Substitutions in a minibinder against a DUF3987 domain-containing protein

The surface this binder covers is a largely hydrophobic patch of helices on a DUF3987 domain-containing protein from Flavonifractor plautii. The 65-residue minibinder lays its first helix across the patch, with support from the following loop and from its strands. All structures and binding changes here come from computation, not from experiment.

Target sequence: VRRILSDQGSGIIRLSPEADEVRKSYQAYIEKKLGNEWEFMRDWGGKLTGAVVRIAALMHAAECLGPPTDSPISAETMASATSLGEFFSGHAEAAYQLMGANESQADAKYILKRLSAVRLNRVTRSELTRLCRGKFGKAEDMTAALNILVERRYLQEVETDVGYNNRTQIAYFINPAMAGNDGNNGNDAA

Starting binder sequence: MIRRKVRIAQAIAREFLDASPGGRLTASLTPEEDENGDRYLVVTARPVRPDPKPDEQIEIKIKLN

Predicted structure:
């Protein structure tokens, strides 16, 4: 329960037992999602139920004729607030996808800068990992950024012959326009 | 009583802003009046980008009278 009414004072607005059951059910639903499809936003999602309860208290206070501490939050008000929680969840999923895309685009630019500095025609993923070790610890950390570079035709993904342990390796041909003499790097027709 | 409801609406708007990862929502308070003359303070959250779709927004209406 959170304070919502006073600049200087205090008061506790409580959930009715029925509203507390709605809250418990919602929290369990959210925790299940955070253990599964929402793992990527666990830090955000761990705070969601608290925000929803605070909003329920605010909605309750807006409906009260007298002091909102004189009556508990109803199950109906708590349930209405959980509908807002569903909106926040959808927004958070979209926001995290966008932030991941922006991070991947910044990572792609970093990789291009490293490649331009060394003027190679071809690199394996292992060689890229070594070249970019200042930013990425593992080859798989680079995957989203490399996909961007392939989509934009800075790189072309190829499989090599078997390497150690009879496994094919992924390598990339680097677009010759990046190796150009004029500095028009990264401008492509992708 | 109206001042209290304005403060509540502002607190809701703050919760909308705080709920957004990376600050990707904005919130606004807009007075409205319906066809019956009832007055509301509408708290809206919407994405920080032009032309958000209707399902990308949410409203809470607080009746003022």
């Amino acid at each position: 329960v959170r304070r919502i009414l006073s600049d200087q004072g205090s008061g506790i607005i409580r959930l009715s037992p029925e509203a507390d059951e709605v809250r418990k059910s919602y929290q369990a639903y959210i925790e299940k999602k955070l253990g599964n499809e929402w793992e990527f936003m666990r830090d955000w999602g761990g705070k969601l139920t608290g925000a929803v309860v605070r909003i329920a208290a605010l909605m309750h206070a807006a409906e009260c004729l007298g002091p909102p501490t004189d009556s508990p939050i109803s199950a109906e008000t708590m349930a209405s607030a959980t509908s807002l929680g569903e909106f926040f969840s959808g927004h958070a999923e979209a926001a995290y996808q966008l932030m991941g895309a922006n991070e991947s685009q910044a990572d792609a630019k970093y990789i291009l800068k490293r490649l331009s500095a060394v003027r190679l025609n071809r690199v394996t993923r292992s060689e890229l990992t070594r070249l970019c070790r200042g930013k990425f610890g593992k080859a798989e950390d680079m995957t989203a950024a490399l996909n961007i570079l392939v989509e934009r035709r800075y790189l072309q993904e190829v499989e090599t012959d078997v390497g150690y342990n009879n496994r094919t390796q992924i390598a990339y041909f680097i677009n010759p326009a990046m190796a150009g003499n004029d500095g028009n790097n990264g401008n492509d027709a992708a | 009583m109206i001042r209290r409801k304005v403060r509540i609406a502002q607190a809701i708007a703050r919760e909308f802003l705080d709920a957004s990862p990376g600050g990707r929502l904005t919130a606004s308070l807009t007075p409205e009046e319906d066809e019956n003359g009832d007055r509301y303070l509408v708290v809206t959250a919407r994405p920080v980008r032009p032309d958000p779709k209707p399902d990308e927004q949410i409203e809470i209406k607080i009746k003022l009278n």

Every substitution is in the binder, and each trial is compared with the parent, the best design up to that point.

Trial 1. Arg4 to Gln changes a first-helix residue that hydrogen bonds to the backbone of target Ala61 and Cys64. The substitution is predicted to be harmless but no help, and the parent stays. Gln4 makes no lasting contact, which suggests that those hydrogen bonds contribute little.

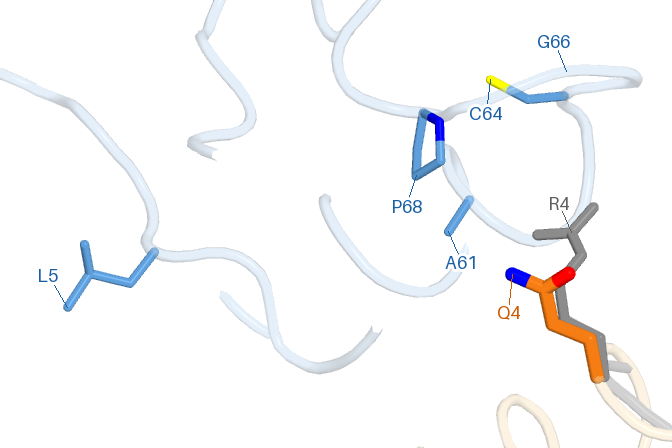
Arg4 to Gln near target Ala61 and Cys64, with the old side chain gray, the new one orange and target residues blue. Here and below, any dashes link polar atoms that lie close in one sampled model; the description keeps to bonds found in a majority of the models.

Trial 2. Ala11 to Ile, in the helix against target Leu58, comes with Arg24 to Phe, in the loop over target Ala95 and Leu98. The predicted effect is negative, so neither is kept. Both retain their partners, and Phe24 adds target Met99. Nearby, binder Ser20 loses its hydrogen bond to target His91, and binder Pro21 leaves target Ala95. Extra bulk may disturb the fit, but either substitution could be responsible.

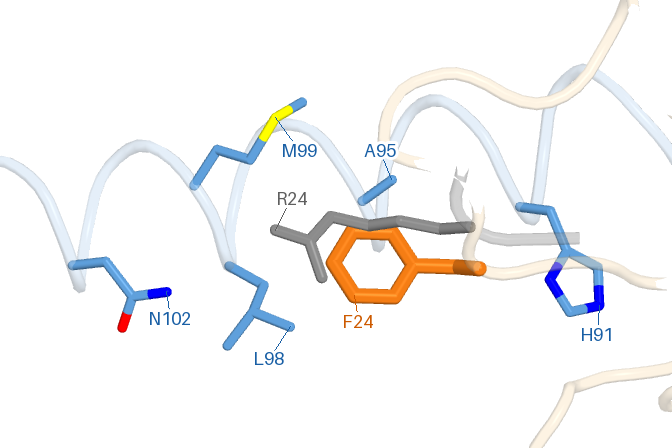
Arg24 to Phe, with target Ala95, Leu98 and Met99.

Trial 3. Met1 to Val and Glu56 to Asp alter loop residues that only graze target Leu65 and Phe87, respectively. The pair is expected to reduce affinity and is dropped. Val1 has no stable partner, Asp56 still brushes Phe87, and the Ser20 hydrogen bond disappears again. These marginal contacts offer no clear explanation.

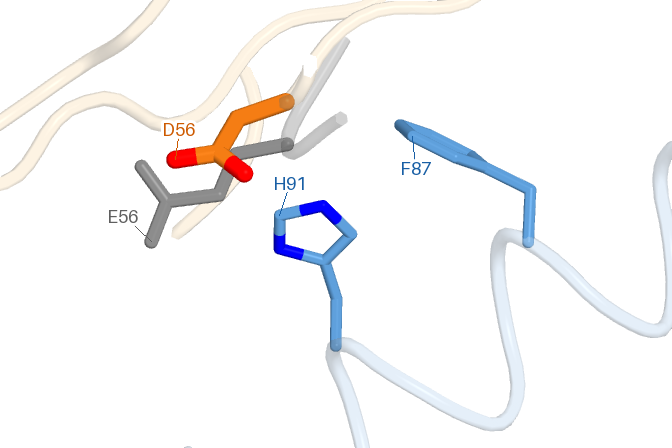
Glu56 to Asp, with target Phe87 and His91.

Trial 4. Arg4 to Met replaces the hydrogen bond donor to target Ala61 and Cys64 with a flexible, nonpolar chain. Predicted binding is about the same, and Arg4 remains. Met4 rests against target Gln8 instead, with no evident advantage.

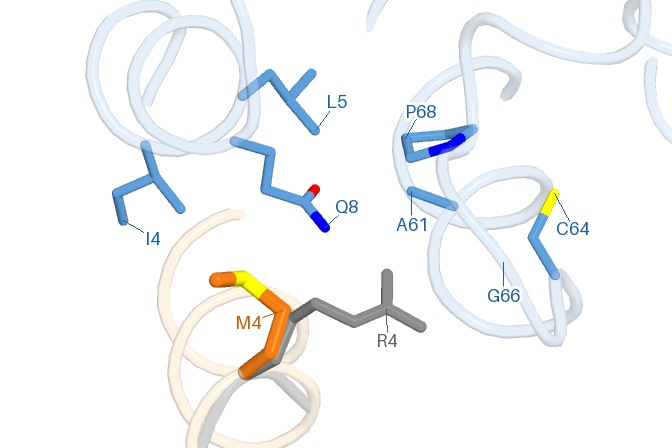
Arg4 to Met, with target Gln8, Ala61 and Cys64.

Trial 5. Arg24 to Tyr changes the loop residue lying over target Ala95 and Leu98, this time alone. It is predicted to weaken binding, and the parent stands. Tyr24 touches target His91 and Ala95 but not Leu98, while binder Ser20 and Pro21 lose the same contacts as in trial 2. A rigid ring may suit this loop less well than a flexible arginine.

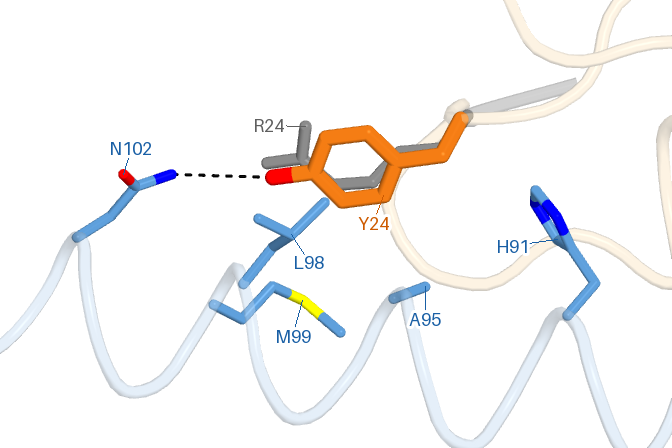
Arg24 to Tyr, with target His91, Ala95 and Leu98.

Trial 6. Phe16 to Val shrinks a helix residue touching target Phe88, while Leu29 to Val changes a first-strand residue with no regular target contact. Together they are predicted to be helpful, and this becomes the parent. Val16 still meets Phe88, and Val29 stays off the target. Binder Pro21, Leu25 and Ala45 gain contacts with target His91, Phe88 and Phe87, respectively, so the binder may settle differently, though neither substitution can be credited alone. Binder Arg24 leaves target Leu98, and the Ser20 and Pro21 losses recur, so those losses alone cannot explain the earlier setbacks.

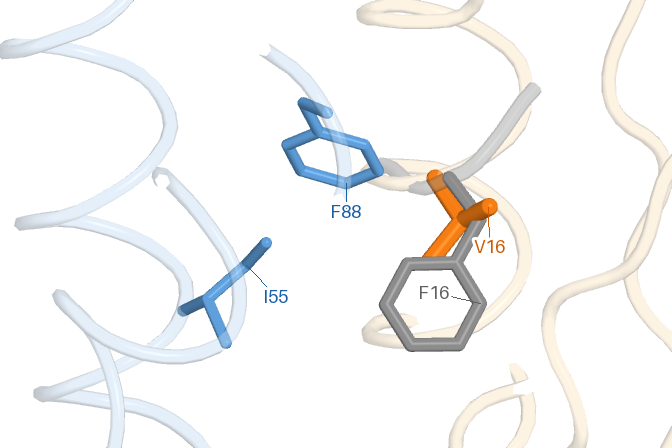
Phe16 to Val, with target Ile55 and Phe88.

Trial 7. Arg4 to Leu puts a branched hydrophobe in place of the donor to the backbone of target Ala61 and Cys64. The predicted effect is neutral, leaving the parent as it is. Leu4 finds no consistent partner, again suggesting that little depends on this position.

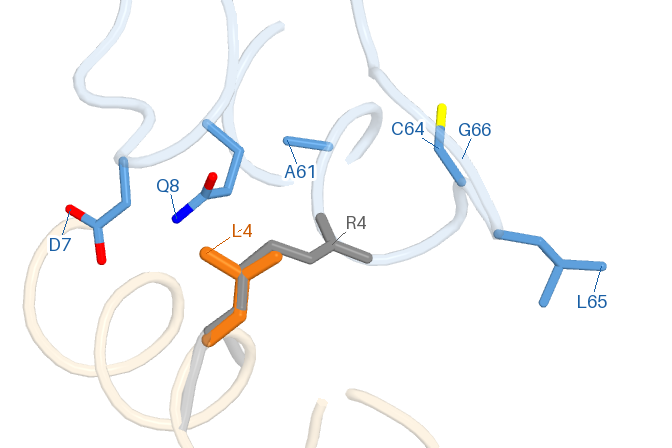
Arg4 to Leu, with target Ala61, Cys64 and Leu65.

Trial 8. Ile12 to Leu reshapes a helix residue that sits against target Leu58. Affinity is expected to stay much the same, so Ile12 is retained. Leu12 reaches target Ile55 as well as Leu58. Either isomer seems adequate for this nonpolar spot.

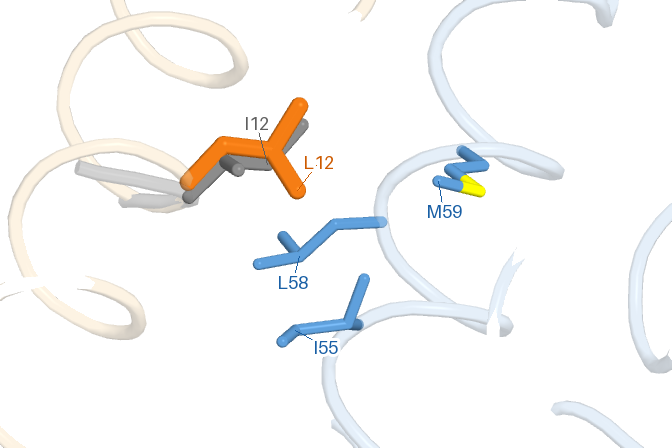
Ile12 to Leu, with target Ile55, Leu58 and Met59.

Trial 9. Glu15 to Leu changes a helix residue that forms a salt bridge with target Arg54 and touches target Ile55. With it comes Arg24 to Glu, over target Ala95. The pair is predicted to be very harmful and is discarded. Leu15 touches both partners but cannot form the salt bridge, and Glu24 still meets Ala95. The lost charge pairing is a plausible cause, although the charge reversal at position 24 may contribute.

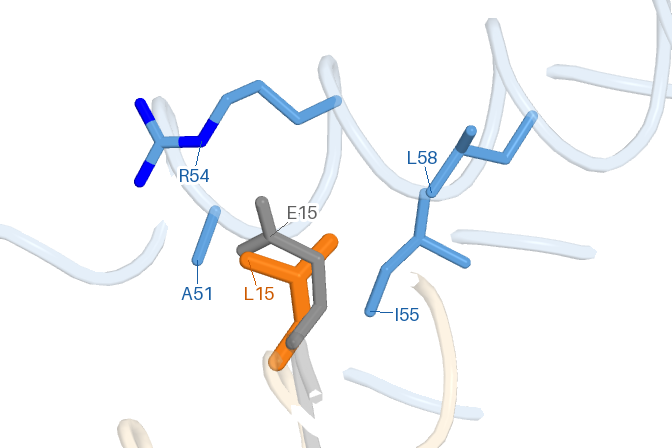
Glu15 to Leu, with target Arg54 and Ile55.

Trial 10. Val16 to Ile slightly enlarges the helix side chain facing target Phe88. This is predicted to be harmless, without a gain, and Val16 stays. Ile16 meets the same ring, and its extra carbon apparently finds nothing more.

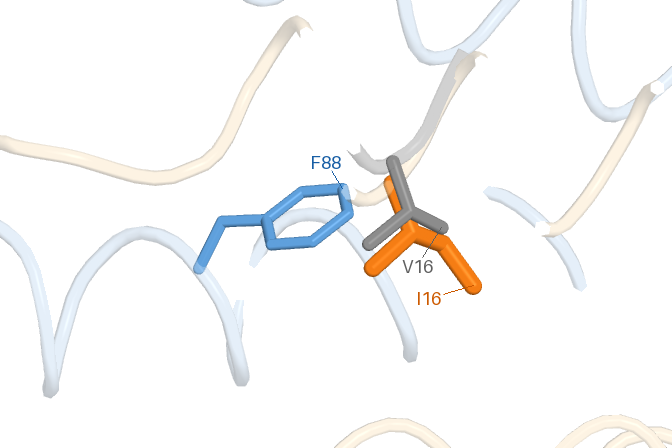
Val16 to Ile, with target Phe88.

Trial 11. Ala11 to Val, against target Leu58, is paired with Glu15 to Ala, at the salt bridge to target Arg54. The predicted effect is strongly negative, and the parent is unchanged. Val11 keeps Leu58, whereas Ala15 touches only target Ile55. Losing Arg54 probably matters, though a branched residue at position 11 could also be costly.

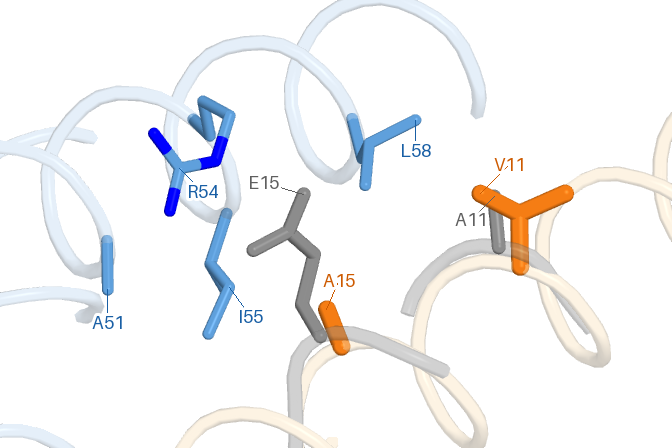
Glu15 to Ala and Ala11 to Val, with target Arg54, Ile55 and Leu58.

Trial 12. Ile8 to Trp enlarges a helix residue nestled against target Leu58, Ala61 and Ala62. Pro21 to Leu changes the loop residue among target Trp44, His91, Ala92 and Tyr96. The combination is expected to reduce affinity sharply and is set aside. The binder cannot be placed reliably, so its new contacts are unknown. Crowding at either site is conceivable.

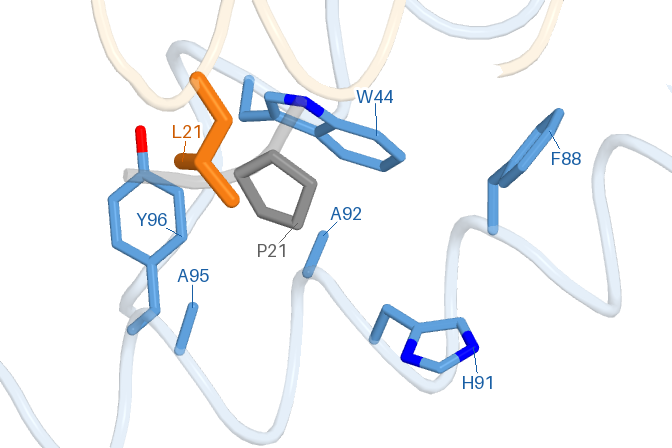
Pro21 to Leu, with target Trp44, His91, Ala92 and Tyr96.

Trial 13. Ala19 to Leu extends a residue at the end of the helix that touches target Phe88 and hydrogen bonds through its backbone to target Trp44. It is predicted to strengthen binding and is carried forward. Leu19 keeps both interactions and now lies against the target's Trp44, Lys47, Leu48 and Ala51, while the backbone of binder Gly22 gains a hydrogen bond to target Tyr96. Leucine probably fills a hydrophobic hollow that alanine leaves mostly empty.

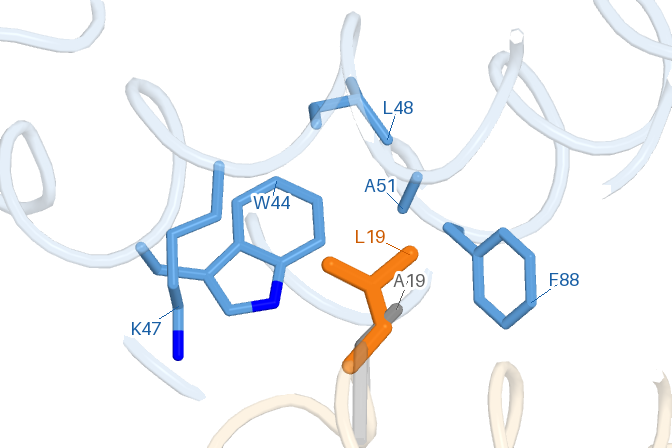
Ala19 to Leu, with target Trp44, Lys47, Leu48, Ala51 and Phe88.

Trial 14. Glu15 to Gln neutralizes the partner of target Arg54, and Pro21 to Glu puts a charge beside target Trp44, His91 and Ala92. Binding is predicted to weaken greatly, so both are rejected. Gln15 hydrogen bonds to Arg54 without a salt bridge. Glu21 abandons the proline's partners and hydrogen bonds to target Tyr96, which loses its bond to binder Gly22. A neutral hydrogen bond may be a poor replacement for an ion pair, and a carboxylate may be ill suited to the largely nonpolar site around position 21.

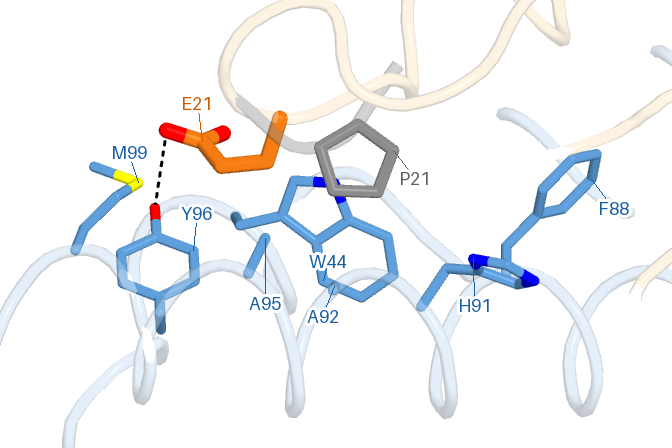
Pro21 to Glu, with target Trp44, His91, Ala92 and Tyr96.

Trial 15. Val16 to Phe restores the original ring facing target Phe88, and Pro21 to Ala trims the residue beside target Trp44, His91 and Ala92. The pair is expected to enhance affinity and gives the new parent. Phe16 now spans target Ile55, Leu84 and Phe88. Ala21 touches target His91, Ala92 and Tyr96, and its backbone hydrogen bonds to His91, perhaps because alanine has the amide hydrogen that proline lacks. Binder Arg24 regains target Leu98, although the Gly22 hydrogen bond goes. The benefit could come from either site, and trial 6 cautions against assuming that Phe16 is always preferable.

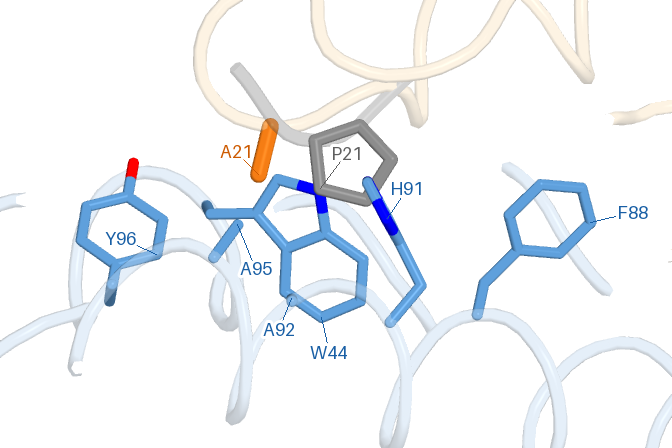
Pro21 to Ala, with target His91, Ala92 and Tyr96.

Trial 16. Ala11 to Tyr, against target Leu58, accompanies Leu19 to Phe, among target Trp44, Leu48, Ala51 and Phe88. The predicted effect is large and negative, and neither is adopted. Tyr11 still touches Leu58, while Phe19 exchanges Phe88 for target Lys47. Binder Ala21 loses target His91, hydrogen bond included, and binder Phe16 loses target Leu84. One or both rings may be too bulky to let the helix sit as before.

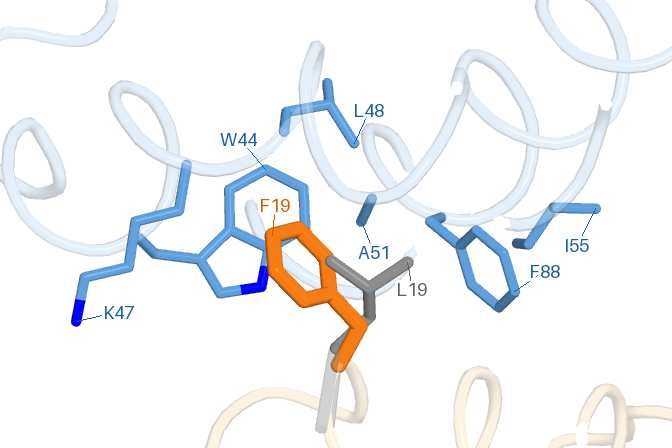
Leu19 to Phe, with target Trp44, Lys47, Leu48 and Phe88.

Trial 17. Ile8 to Leu changes the branching against target Leu58, Ala61 and Ala62, and Leu19 to Val shortens the side chain beside target Trp44 and Leu48. This is predicted to be severely harmful, and the parent holds. No trustworthy binding arrangement emerges. Valine may underfill the hollow, but alanine is accommodated there in earlier designs, so branching at either position could matter too.

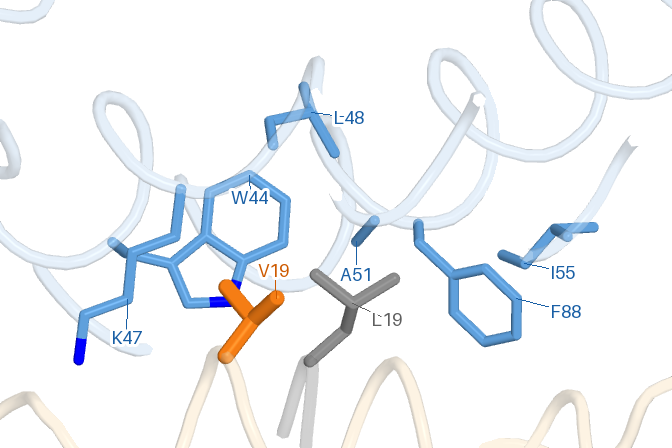
Leu19 to Val, with target Trp44, Leu48, Ala51 and Phe88.

Trial 18. Glu15 to Asp shortens the acid paired with target Arg54, and Ile60 to Tyr enlarges a third-strand residue touching target Leu84. Affinity is expected to fall steeply, and both are dropped. The binder's position is too uncertain for contacts to be read. Aspartate may not reach Arg54 well, or tyrosine may crowd the interface.

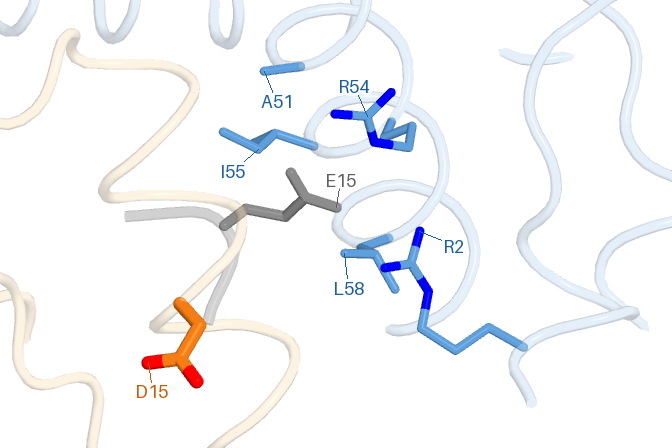
Glu15 to Asp, overlaid on the parent's pose, with target Arg54, Ile55 and Leu58.

The best design is that of trial 15, carrying Ala19 to Leu, Pro21 to Ala and Leu29 to Val, with Phe16 restored. Its interface is modelled confidently, and it is predicted to bind far better than the starting design.

Final binder sequence: MIRRKVRIAQAIAREFLDLSAGGRLTASVTPEEDENGDRYLVVTARPVRPDPKPDEQIEIKIKLN

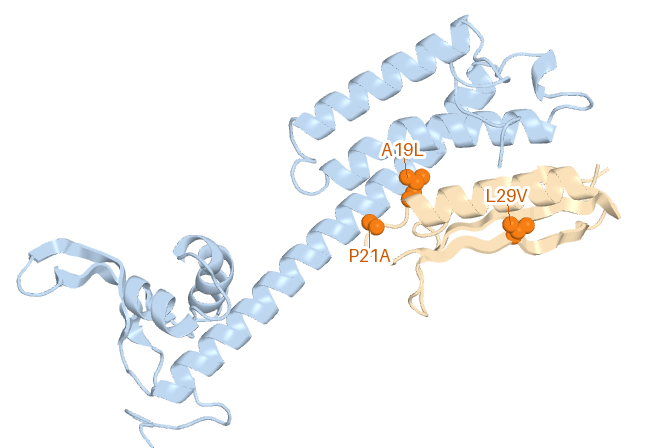
The final complex, with the target pale blue, the binder pale orange and side chains that differ from the start as orange spheres.

For this target, the predictions favor a hydrophobic helix face with a well-placed acid. Binder Ile8, Ala11 and Ile12 cover target Leu58, and Glu15 pairs with target Arg54. Leu19, the only substitution predicted to help on its own, fills the space by target Trp44, Leu48, Ala51 and Phe88. Position 16 takes Phe, Val or Ile against Phe88, with the preference apparently depending on context. In the loop, a small Ala21 by target His91 and a flexible Arg24 over target Ala95 are favored. On the strands, binder Leu25, Ala45, Ile58, Ile60 and Ile62 complete the nonpolar cover around target Phe88, Phe87, Leu84 and Ala62. Position 4 is permissive, and position 12 also accepts Leu.

The predictions argue against an aromatic residue at position 24. They also discourage replacing Glu15 or Ile8, enlarging Ala11, putting Leu or Glu at position 21, and putting Phe or Val at position 19, although all of these warnings rest on paired substitutions.